Q: What is the target, and how does the starting design sit on it?

A: The target is large ribosomal subunit protein uL23 from a Candidatus Saccharibacteria bacterium, possibly just one domain of it, and the binder is an 89-residue helical minibinder. All structures and outcomes here are model predictions, not experimental measurements.

Target: MTPITLKPVITEKSMTMAAKGVYMFDVNPRANKPLIATAVKDQFKVDATQVRILIIKGKVKKFKGVEGQRKDKKRAYVTVKKGQKIAVFEINEEAK

Starting binder: GEYEDRMEIALFGYEEVGQNYLENKEDLSKKDIKEMKDSFLDFLDDFADILGADSAEEMLEYILNYVDEKDSEEAKKAKKNMDELFAVQ

The predicted pose of the binder on its target:
Amino acid sequence: MTPITLKPVITEKSMTMAAKGVYMFDVNPRANKPLIATAVKDQFKVDATQVRILIIKGKVKKFKGVEGQRKDKKRAYVTVKKGQKIAVFEINEEAK
Amino acid sequence: GEYEDRMEIALFGYEEVGQNYLENKEDLSKKDIKEMKDSFLDFLDDFADILGADSAEEMLEYILNYVDEKDSEEAKKAKKNMDELFAVQ
């Protein structure tokens, strides 16, 4: 089993979705919903109740007049169990 | 409420696919375009069940209505790009 990398997508909009319990990750194109759910539980200790995937087409680069490689990725929208949070998407609260 | 939250998530996916199409449209093959359309319809199908739509296509109609209500430049841009994407055969 090939390990997958969960790269958090941190933008103003993704943070808004995180407040609603939906977390965005870029993952390699070989990942699937079960692998992503397992990786999220293993890496962030939360339970994914839903995983939605969009294919993001990569840019084609021409090299010496020949079409280059398109490096696609998947963008995962992971809904977590109510009450759980993924810390990477939280604004760090000051301990005072 | 929860309906608005789910529609916002679906709209965000709609916007992302639209932007991805715009950035790459001169280099996308018919296979690429089919993958993008199928991927987005699969994405929507997960929402259709929760929001009471009968299909991903009906859910797309819900999104188009929601886009008209949002009156945002991002939503308008997404609609233009997604109309182009779905017009390709």
């Amino acid at each position: 089993m090939t390990p997958i990398t969960l790269k958090p997508v941190i933008t103003e909009k993704s943070m808004t979705m995180a407040a609603k319990g939906v977390y965005m990750f870029d993952v390699n194109p070989r990942a699937n919903k079960p692998l992503i759910a397992t990786a999220v539980k293993d890496q962030f200790k939360v339970d994914a109740t839903q995983v939605r995937i969009l294919i993001i087409k990569g840019k084609v680069k021409k090299f010496k007049g020949v079409e280059g490689q398109r490096k696609d990725k998947k963008r995962a929208y992971v809904t977590v169990k109510k009450g759980q949070k993924i810390a990477v998407f939280e604004i760090n609260e000051e301990a005072k | 409420g929860e309906y608005e939250d789910r529609m916002e998530i679906a709209l965000f996916g709609y916007e992302e696919v639209g932007q991805n199409y715009l950035e790459n449209k001169e280099d996308l093959s018919k296979k690429d375009i089919k993958e993008m359309k199928d991927s987005f319809l699969d994405f929507l199908d997960d929402f259709a069940d929760i929001l009471g739509a009968d299909s991903a296509e009906e859910m797309l109609e819900y999104i188009l209505n929601y886009v008209d209500e949002k009156d945002s430049e991002e939503a308008k841009k997404a609609k233009k790009n997604m109309d182009e994407l779905f017009a390709v055969q």

The binder's first two helices and their connecting loop lie against a surface rich in lysine and arginine. Binder I9, F12, V17 and F43 cover a patch formed by target M17, V22, L54 and Y77, while acidic side chains pair with target K13, K20, K33, K57, R70 and R75. Each mutant is compared with the parent sequence, meaning the best design so far.

Q: Does I9V+S39D do anything to predicted binding?

A: Yes, it weakens it. In helix 1, the smaller V9 keeps target V22 but loses M17 and Y77. In helix 2, D39 lacks the serine's hydrogen bond to the backbone of target I55. Either loss could contribute.

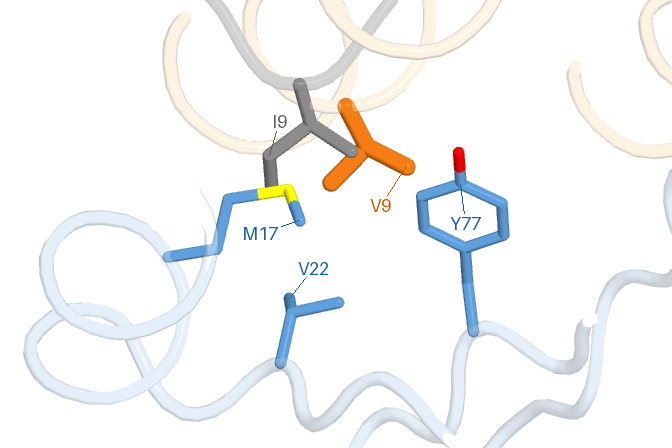
I9V beside target M17, V22 and Y77, with the old side chain gray, the new one orange and target residues blue. Each close-up shows one of several predicted models, with close polar atoms joined by dashes; the description keeps to bonds found in a majority of the models.

Q: True or false: with N20Y+D32W+F40L, the binder is predicted to bind less well than the parent sequence.

A: True, far less well. Y20 adds a hydrogen bond to the backbone of target K59, and position 40 only grazes target L54 either way. But W32, in helix 2, gives up salt bridges to target K57 and R70, which its uncharged ring may be unable to make up for.

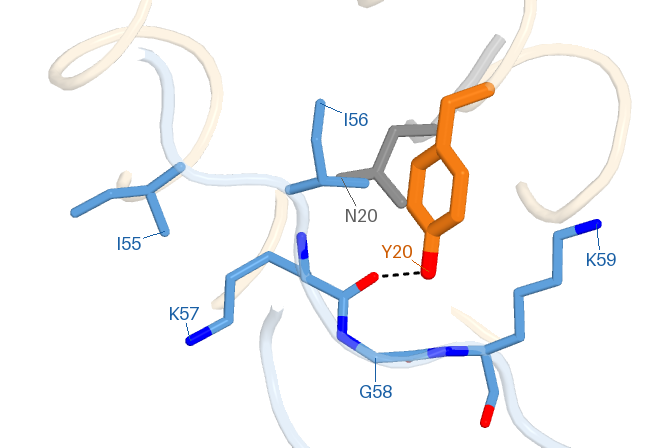
N20Y with target I56, K57, G58 and K59.

Q: Consider F12D+L64E. Does it raise, lower or preserve predicted binding?

A: It preserves it. D12 still touches target M17 and adds a salt bridge to K13 and a hydrogen bond to Y77, while binder E16 loses its own bond to Y77. Gains and losses may cancel. Position 64, in helix 3, makes no lasting contact.

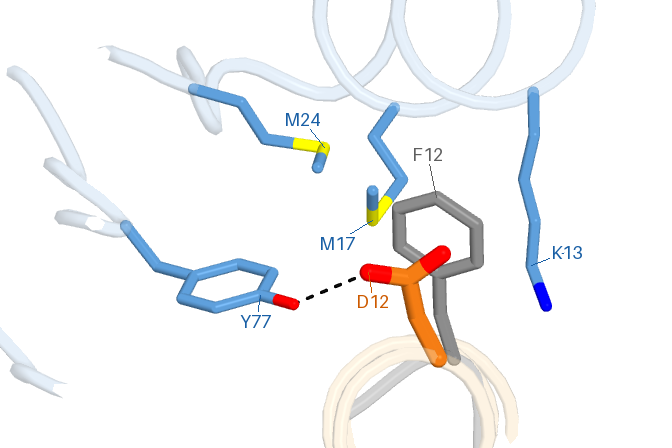
F12D with target K13, M17, M24 and Y77.

Q: What's the verdict on R6L+E8D+I9V+K25R?

A: Favourable: predicted binding improves, and this becomes the parent sequence. L6 removes a positive charge near target R52, and D8 gains a salt bridge to target K20, both plausible benefits on a basic surface. This time V9 retains target M17, V22 and Y77, so valine can fit here. R25, in the loop, has no stable contact.

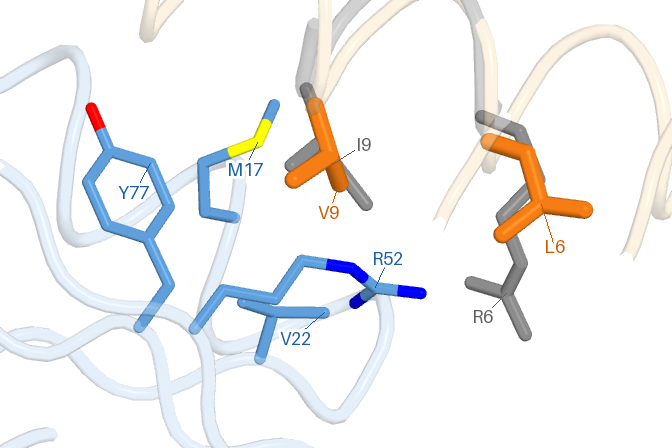
I9V and R6L with target M17, V22, R52 and Y77.

Q: Does N24R+F40M change predicted binding at all?

A: Not really, it's neutral. At the end of helix 1, R24 rests against target G58 and K59 more fully than asparagine does, but brings its charge near target R70, perhaps offsetting the gain. M40, like the phenylalanine, only brushes target L54.

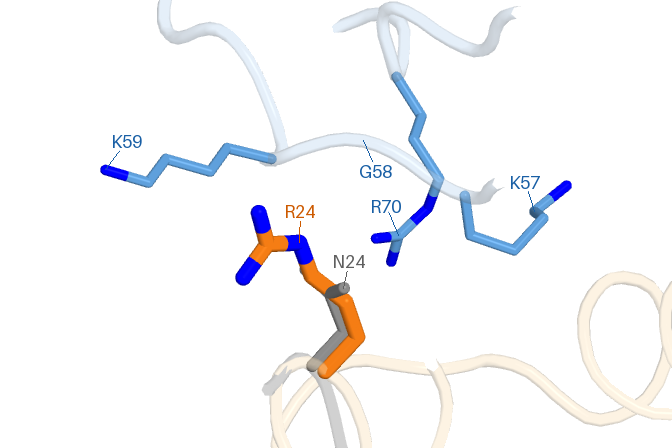
N24R with target K57, G58, K59 and R70.

Q: True or false: G13R+L28E lowers predicted binding.

A: True, and sharply. The model cannot place the binder reliably, so the new contacts are unknown. In the parent sequence, G13 lies by target L54 and Y77, possibly with no room for arginine, and loop residue L28 leans on target K57.

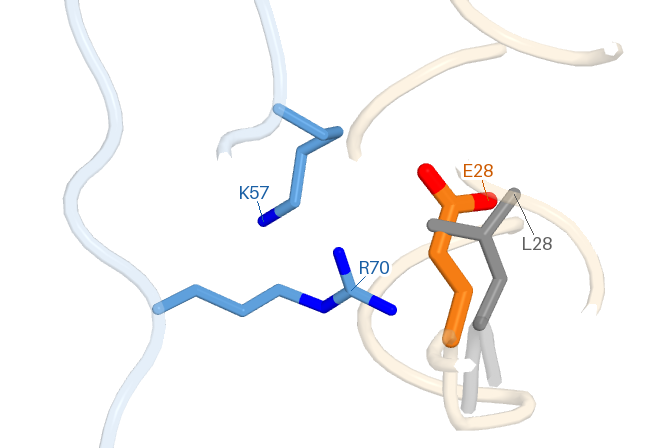
L28E laid onto the parent sequence's pose, near target K57 and R70.

Q: Consider G13K+D27W+F40M+E74R. Where does predicted binding go?

A: Far down, again without a trustworthy pose. The mutations remove the acids that pair with target R70 (D27) and K13 (E74), and add positive charge. Like the previous mutant, this one puts a long side chain at binder position 13, which suggests crowding without proving it.

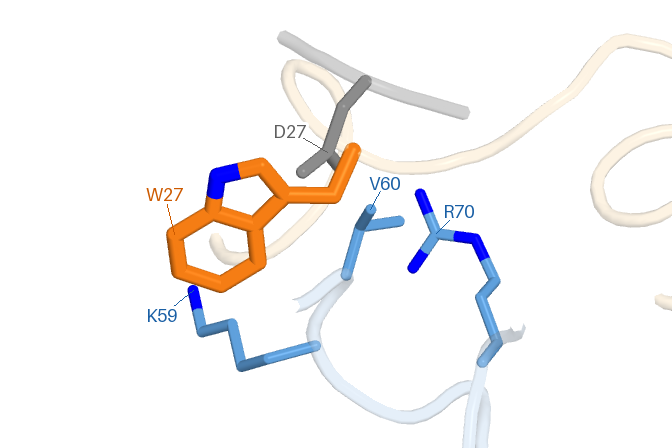
D27W laid onto the parent sequence's pose, near target K59, V60 and R70.

Q: What's the verdict on V9A+F12W+D27N+D32E?

A: Unfavourable, with much weaker predicted binding. W12 spreads onto target S14 and V22, but A9 hardly reaches the hydrophobic patch that valine covers. N27 loses its salt bridge and backbone hydrogen bond to target R70, and E32 touches target K57 without the aspartate's salt bridges. The larger ring apparently cannot offset all this.

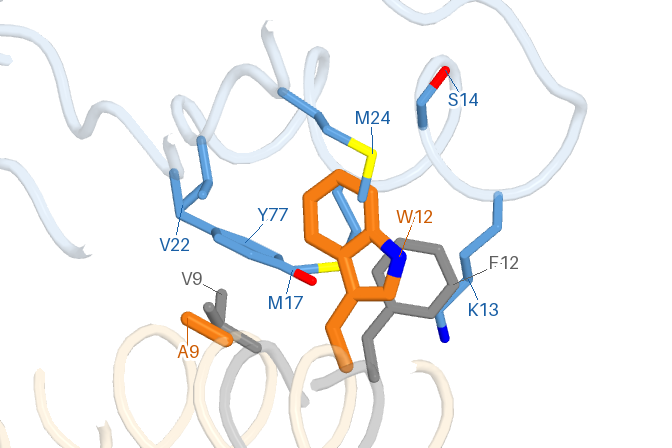
F12W and V9A with target K13, M17, V22, M24 and Y77.

Q: Does E16D+D27F+M36I+F43G do anything to predicted binding?

A: Yes, it weakens it greatly, leaving no dependable pose. In the parent sequence, E16 binds target R75 and Y77, D27 holds R70, M36 lies against K57, and F43 covers R52, L54 and Y77. Removing that ring and the charge at 27 looks costly, but the effects cannot be separated.

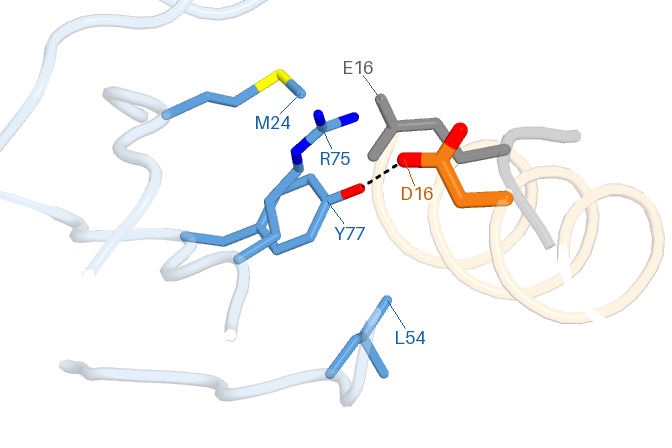
E16D with target M24, L54, R75 and Y77.

Q: True or false: with N24L+K34R+D42N, the binder is expected to bind less well.

A: False; predicted binding is about the same. L24 settles against target K57 and K59, while binder D27 loses its salt bridge to target R70, possibly an even trade. Helix 2 positions 34 and 42 have little or no contact before or after.

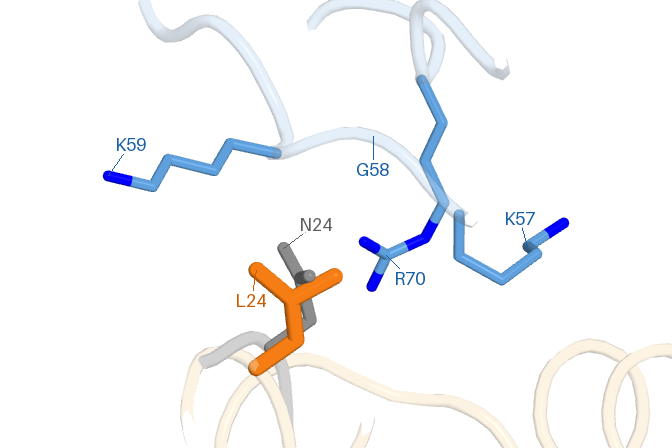
N24L with target K57, G58, K59 and R70.

Q: Consider N24E+K34R+E61A+I63V. Does predicted binding rise, fall or hold?

A: It holds. E24 forms salt bridges with target K59 and R70, but binder D27 loses its own to R70, so one acid may simply replace another. The other mutated positions stay off the interface. Position 24 seems to tolerate basic, hydrophobic and acidic side chains alike.

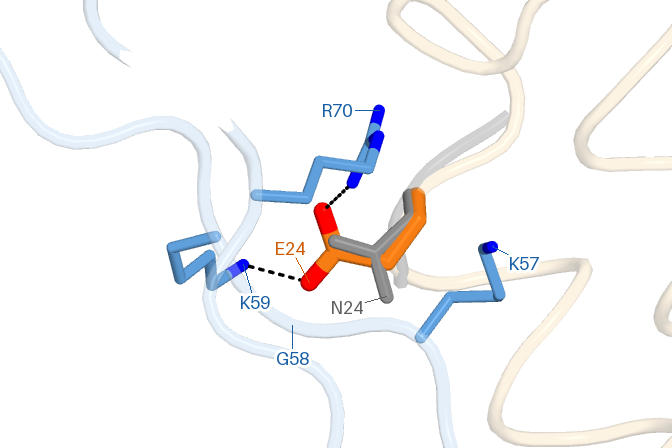
N24E with target K57, G58, K59 and R70.

Q: What's the verdict on L6R+F12I+E74T?

A: Unfavourable: predicted binding weakens. I12 keeps target K13 and M17 but loses M24 and Y77, without the polar bonds aspartate makes there. T74, in helix 4, drops the salt bridge to target K13. The restored R6 has no persistent contact, so direct repulsion is not an evident cause.

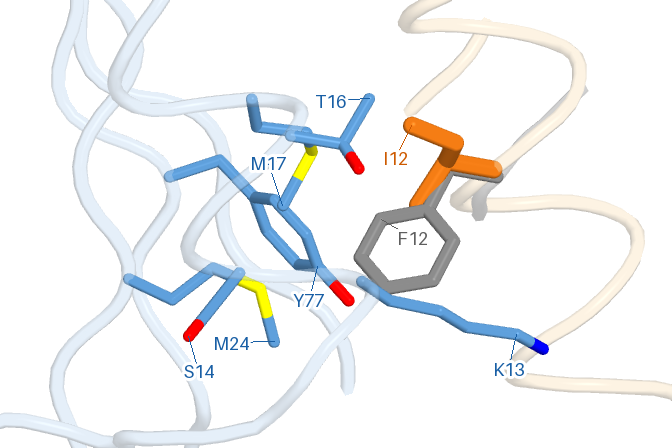
F12I with target K13, M17, M24 and Y77.

Q: Does E15M+D32E+I50D affect predicted binding?

A: Yes, it strengthens it, making this the parent sequence. In helix 2, D50 replaces a glancing hydrophobic contact with a salt bridge to target R52, a plausible source of the gain. E32 keeps the bridge to target R70, though not K57, and M15 gives up one to K13. Binder N24 gains a hydrogen bond to target R70, and D46 gains backbone hydrogen bonds with target Q50 and R52.

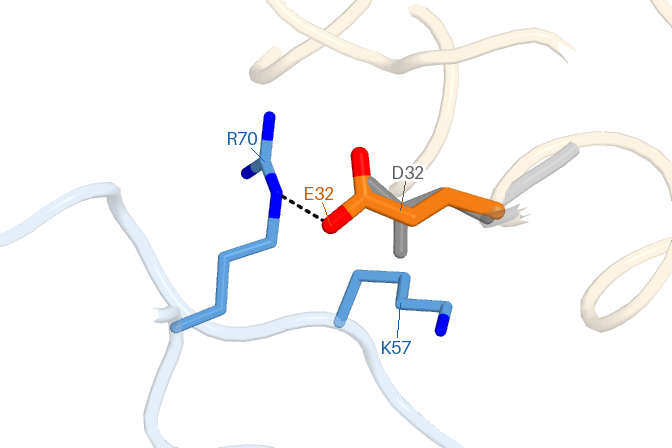
D32E with target K57 and R70.

Q: True or false: D8N+E35R leaves predicted binding weaker than the parent sequence's.

A: True, much weaker. N8 loses the salt bridge to target K20. In helix 2, R35 pairs with target D72 instead of K57, and binder E32 picks up K57. Meanwhile binder N24, D27 and L28 all lose contacts with target R70. Relieving one local charge clash seems not to repay these losses.

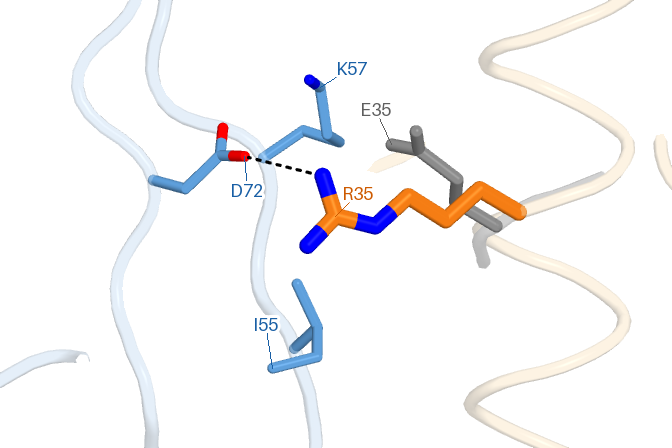
E35R with target I55, K57 and D72.

Q: Consider E32N+E35V+F43N. Does it raise, lower or preserve predicted binding?

A: It lowers it greatly. N32 hydrogen-bonds to target K57, but the salt bridges from positions 32 and 35 are gone. N43 bonds to the backbone of target I53 and still touches L54, yet leaves R52 and Y77. The new hydrogen bonds appear to be poor substitutes for charge pairing and aromatic packing.

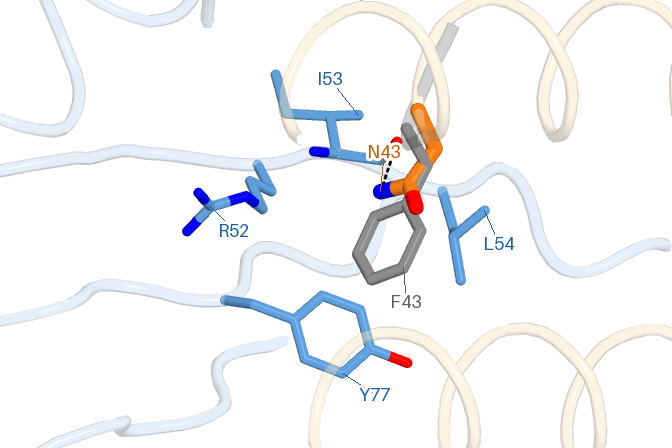
F43N with target R52, I53, L54 and Y77.

Q: What's the verdict on D5E+V9Y+D27Q+D46Q?

A: Unfavourable, with far weaker predicted binding. The longer E5 loses target K20. Q27 and Q46 make hydrogen bonds but forfeit salt bridges to target R70 and K33, respectively. Y9 keeps valine's contacts and also reaches target R52, so the lost charge pairs are the likelier explanation, though tyrosine's bulk could matter.

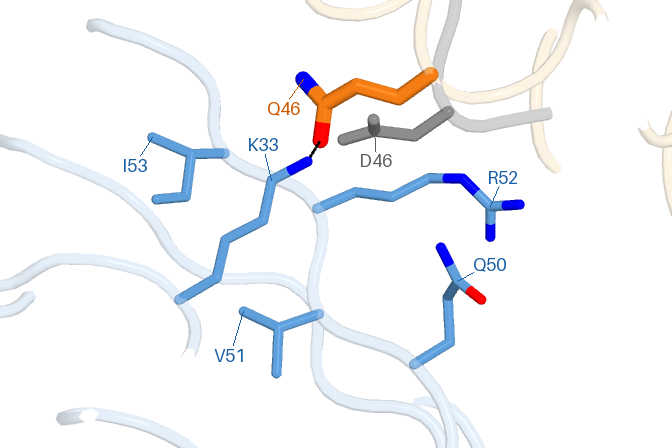
D46Q with target K33, Q50, R52 and I53.

Q: Does D5A+L28A+E32M+F47L do anything to predicted binding?

A: Yes, it weakens it. A5 loses the salt bridge to target K20, and A28 no longer reaches K57 or R70. M32 lies against target K57 and V60 but lets go of R70. L47 still meets target R52, as phenylalanine does. A new bridge from binder D27 to target K62 apparently falls short of compensating.

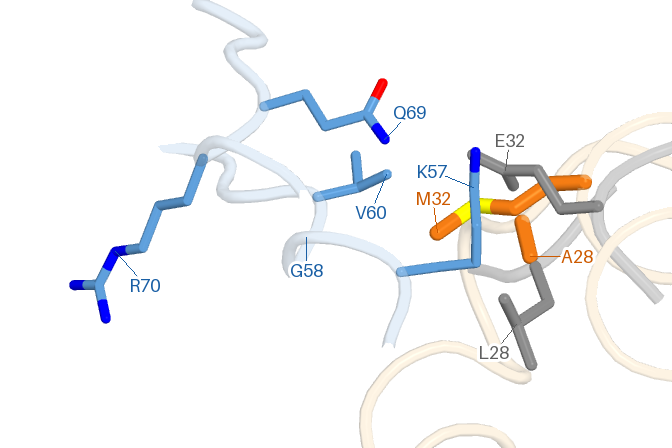
E32M and L28A with target K57, V60 and R70.

Q: True or false: with F12S+E16D, predicted binding falls below the parent sequence's.

A: False; it is predicted to bind better, and both mutations are kept. S12 gives up target M24 but hydrogen-bonds to K13 and Y77 through both side chain and backbone. D16 keeps target R75 and Y77 and adds a salt bridge to K13, while binder G13's backbone bonds to Y77. Smaller side chains may let helix 1 nestle closer. E16D also appears in an earlier, much poorer mutant, so its companions evidently matter.

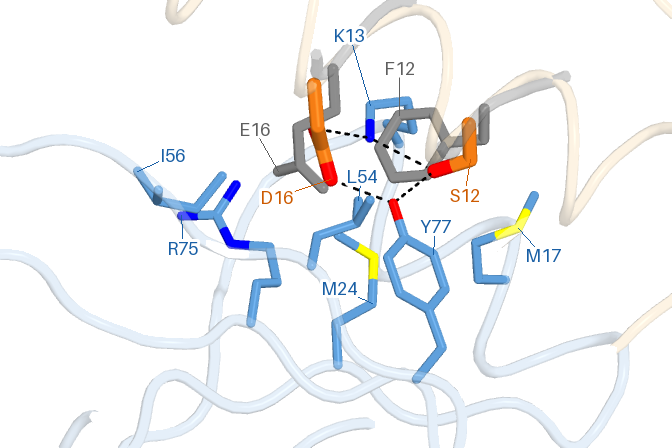
F12S and E16D with target K13, M17, M24, R75 and Y77.

Q: Which design is best overall?

A: That last mutant, which carries R6L+E8D+I9V+F12S+E15M+E16D+K25R+D32E+I50D. It is predicted to bind far better than the start, with a confidently modelled interface.

Final binder: GEYEDLMDVALSGYMDVGQNYLENREDLSKKEIKEMKDSFLDFLDDFADDLGADSAEEMLEYILNYVDEKDSEEAKKAKKNMDELFAVQ

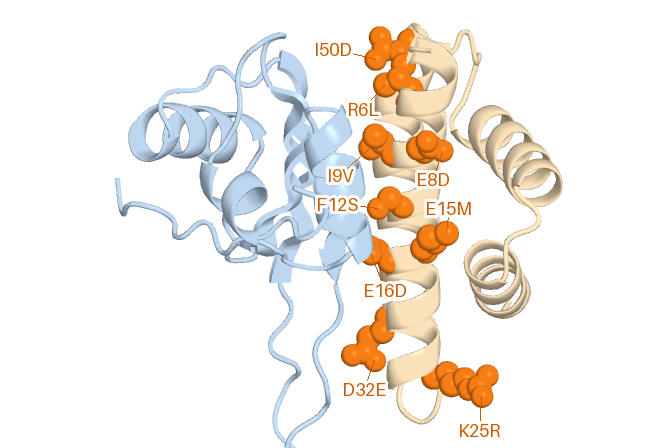
The final complex, with the target pale blue, the binder pale orange and side chains that differ from the start as orange spheres.

Q: What does this target want from a binder?

A: The predictions favor well-placed acids around a hydrophobic centre, though every mutant combines mutations, so single-position preferences are inferences. Binder D5 and D8 pair with target K20, D16 with K13 and R75, D27 and E32 with R70, E35 with K57, D46 with K33, and D50 with R52.

In the centre, they favor a medium hydrophobic side chain at binder position 9 against target M17, V22 and Y77, and phenylalanine at 43 over target R52, L54 and Y77. Binder L28 and M36 lie along target K57, while N20 and S39 hydrogen-bond to the target's backbone. Serine at 12, together with aspartate at 16 and glycine at 13, suits target K13 and Y77. Binder positions 24, 34 and 40 look tolerant.

The predictions argue against long basic side chains at binder position 13, stripping down the side chains at 9, 28 or 43, and neutralizing or reversing the acids that hold the target's K20, K33, K57 and R70.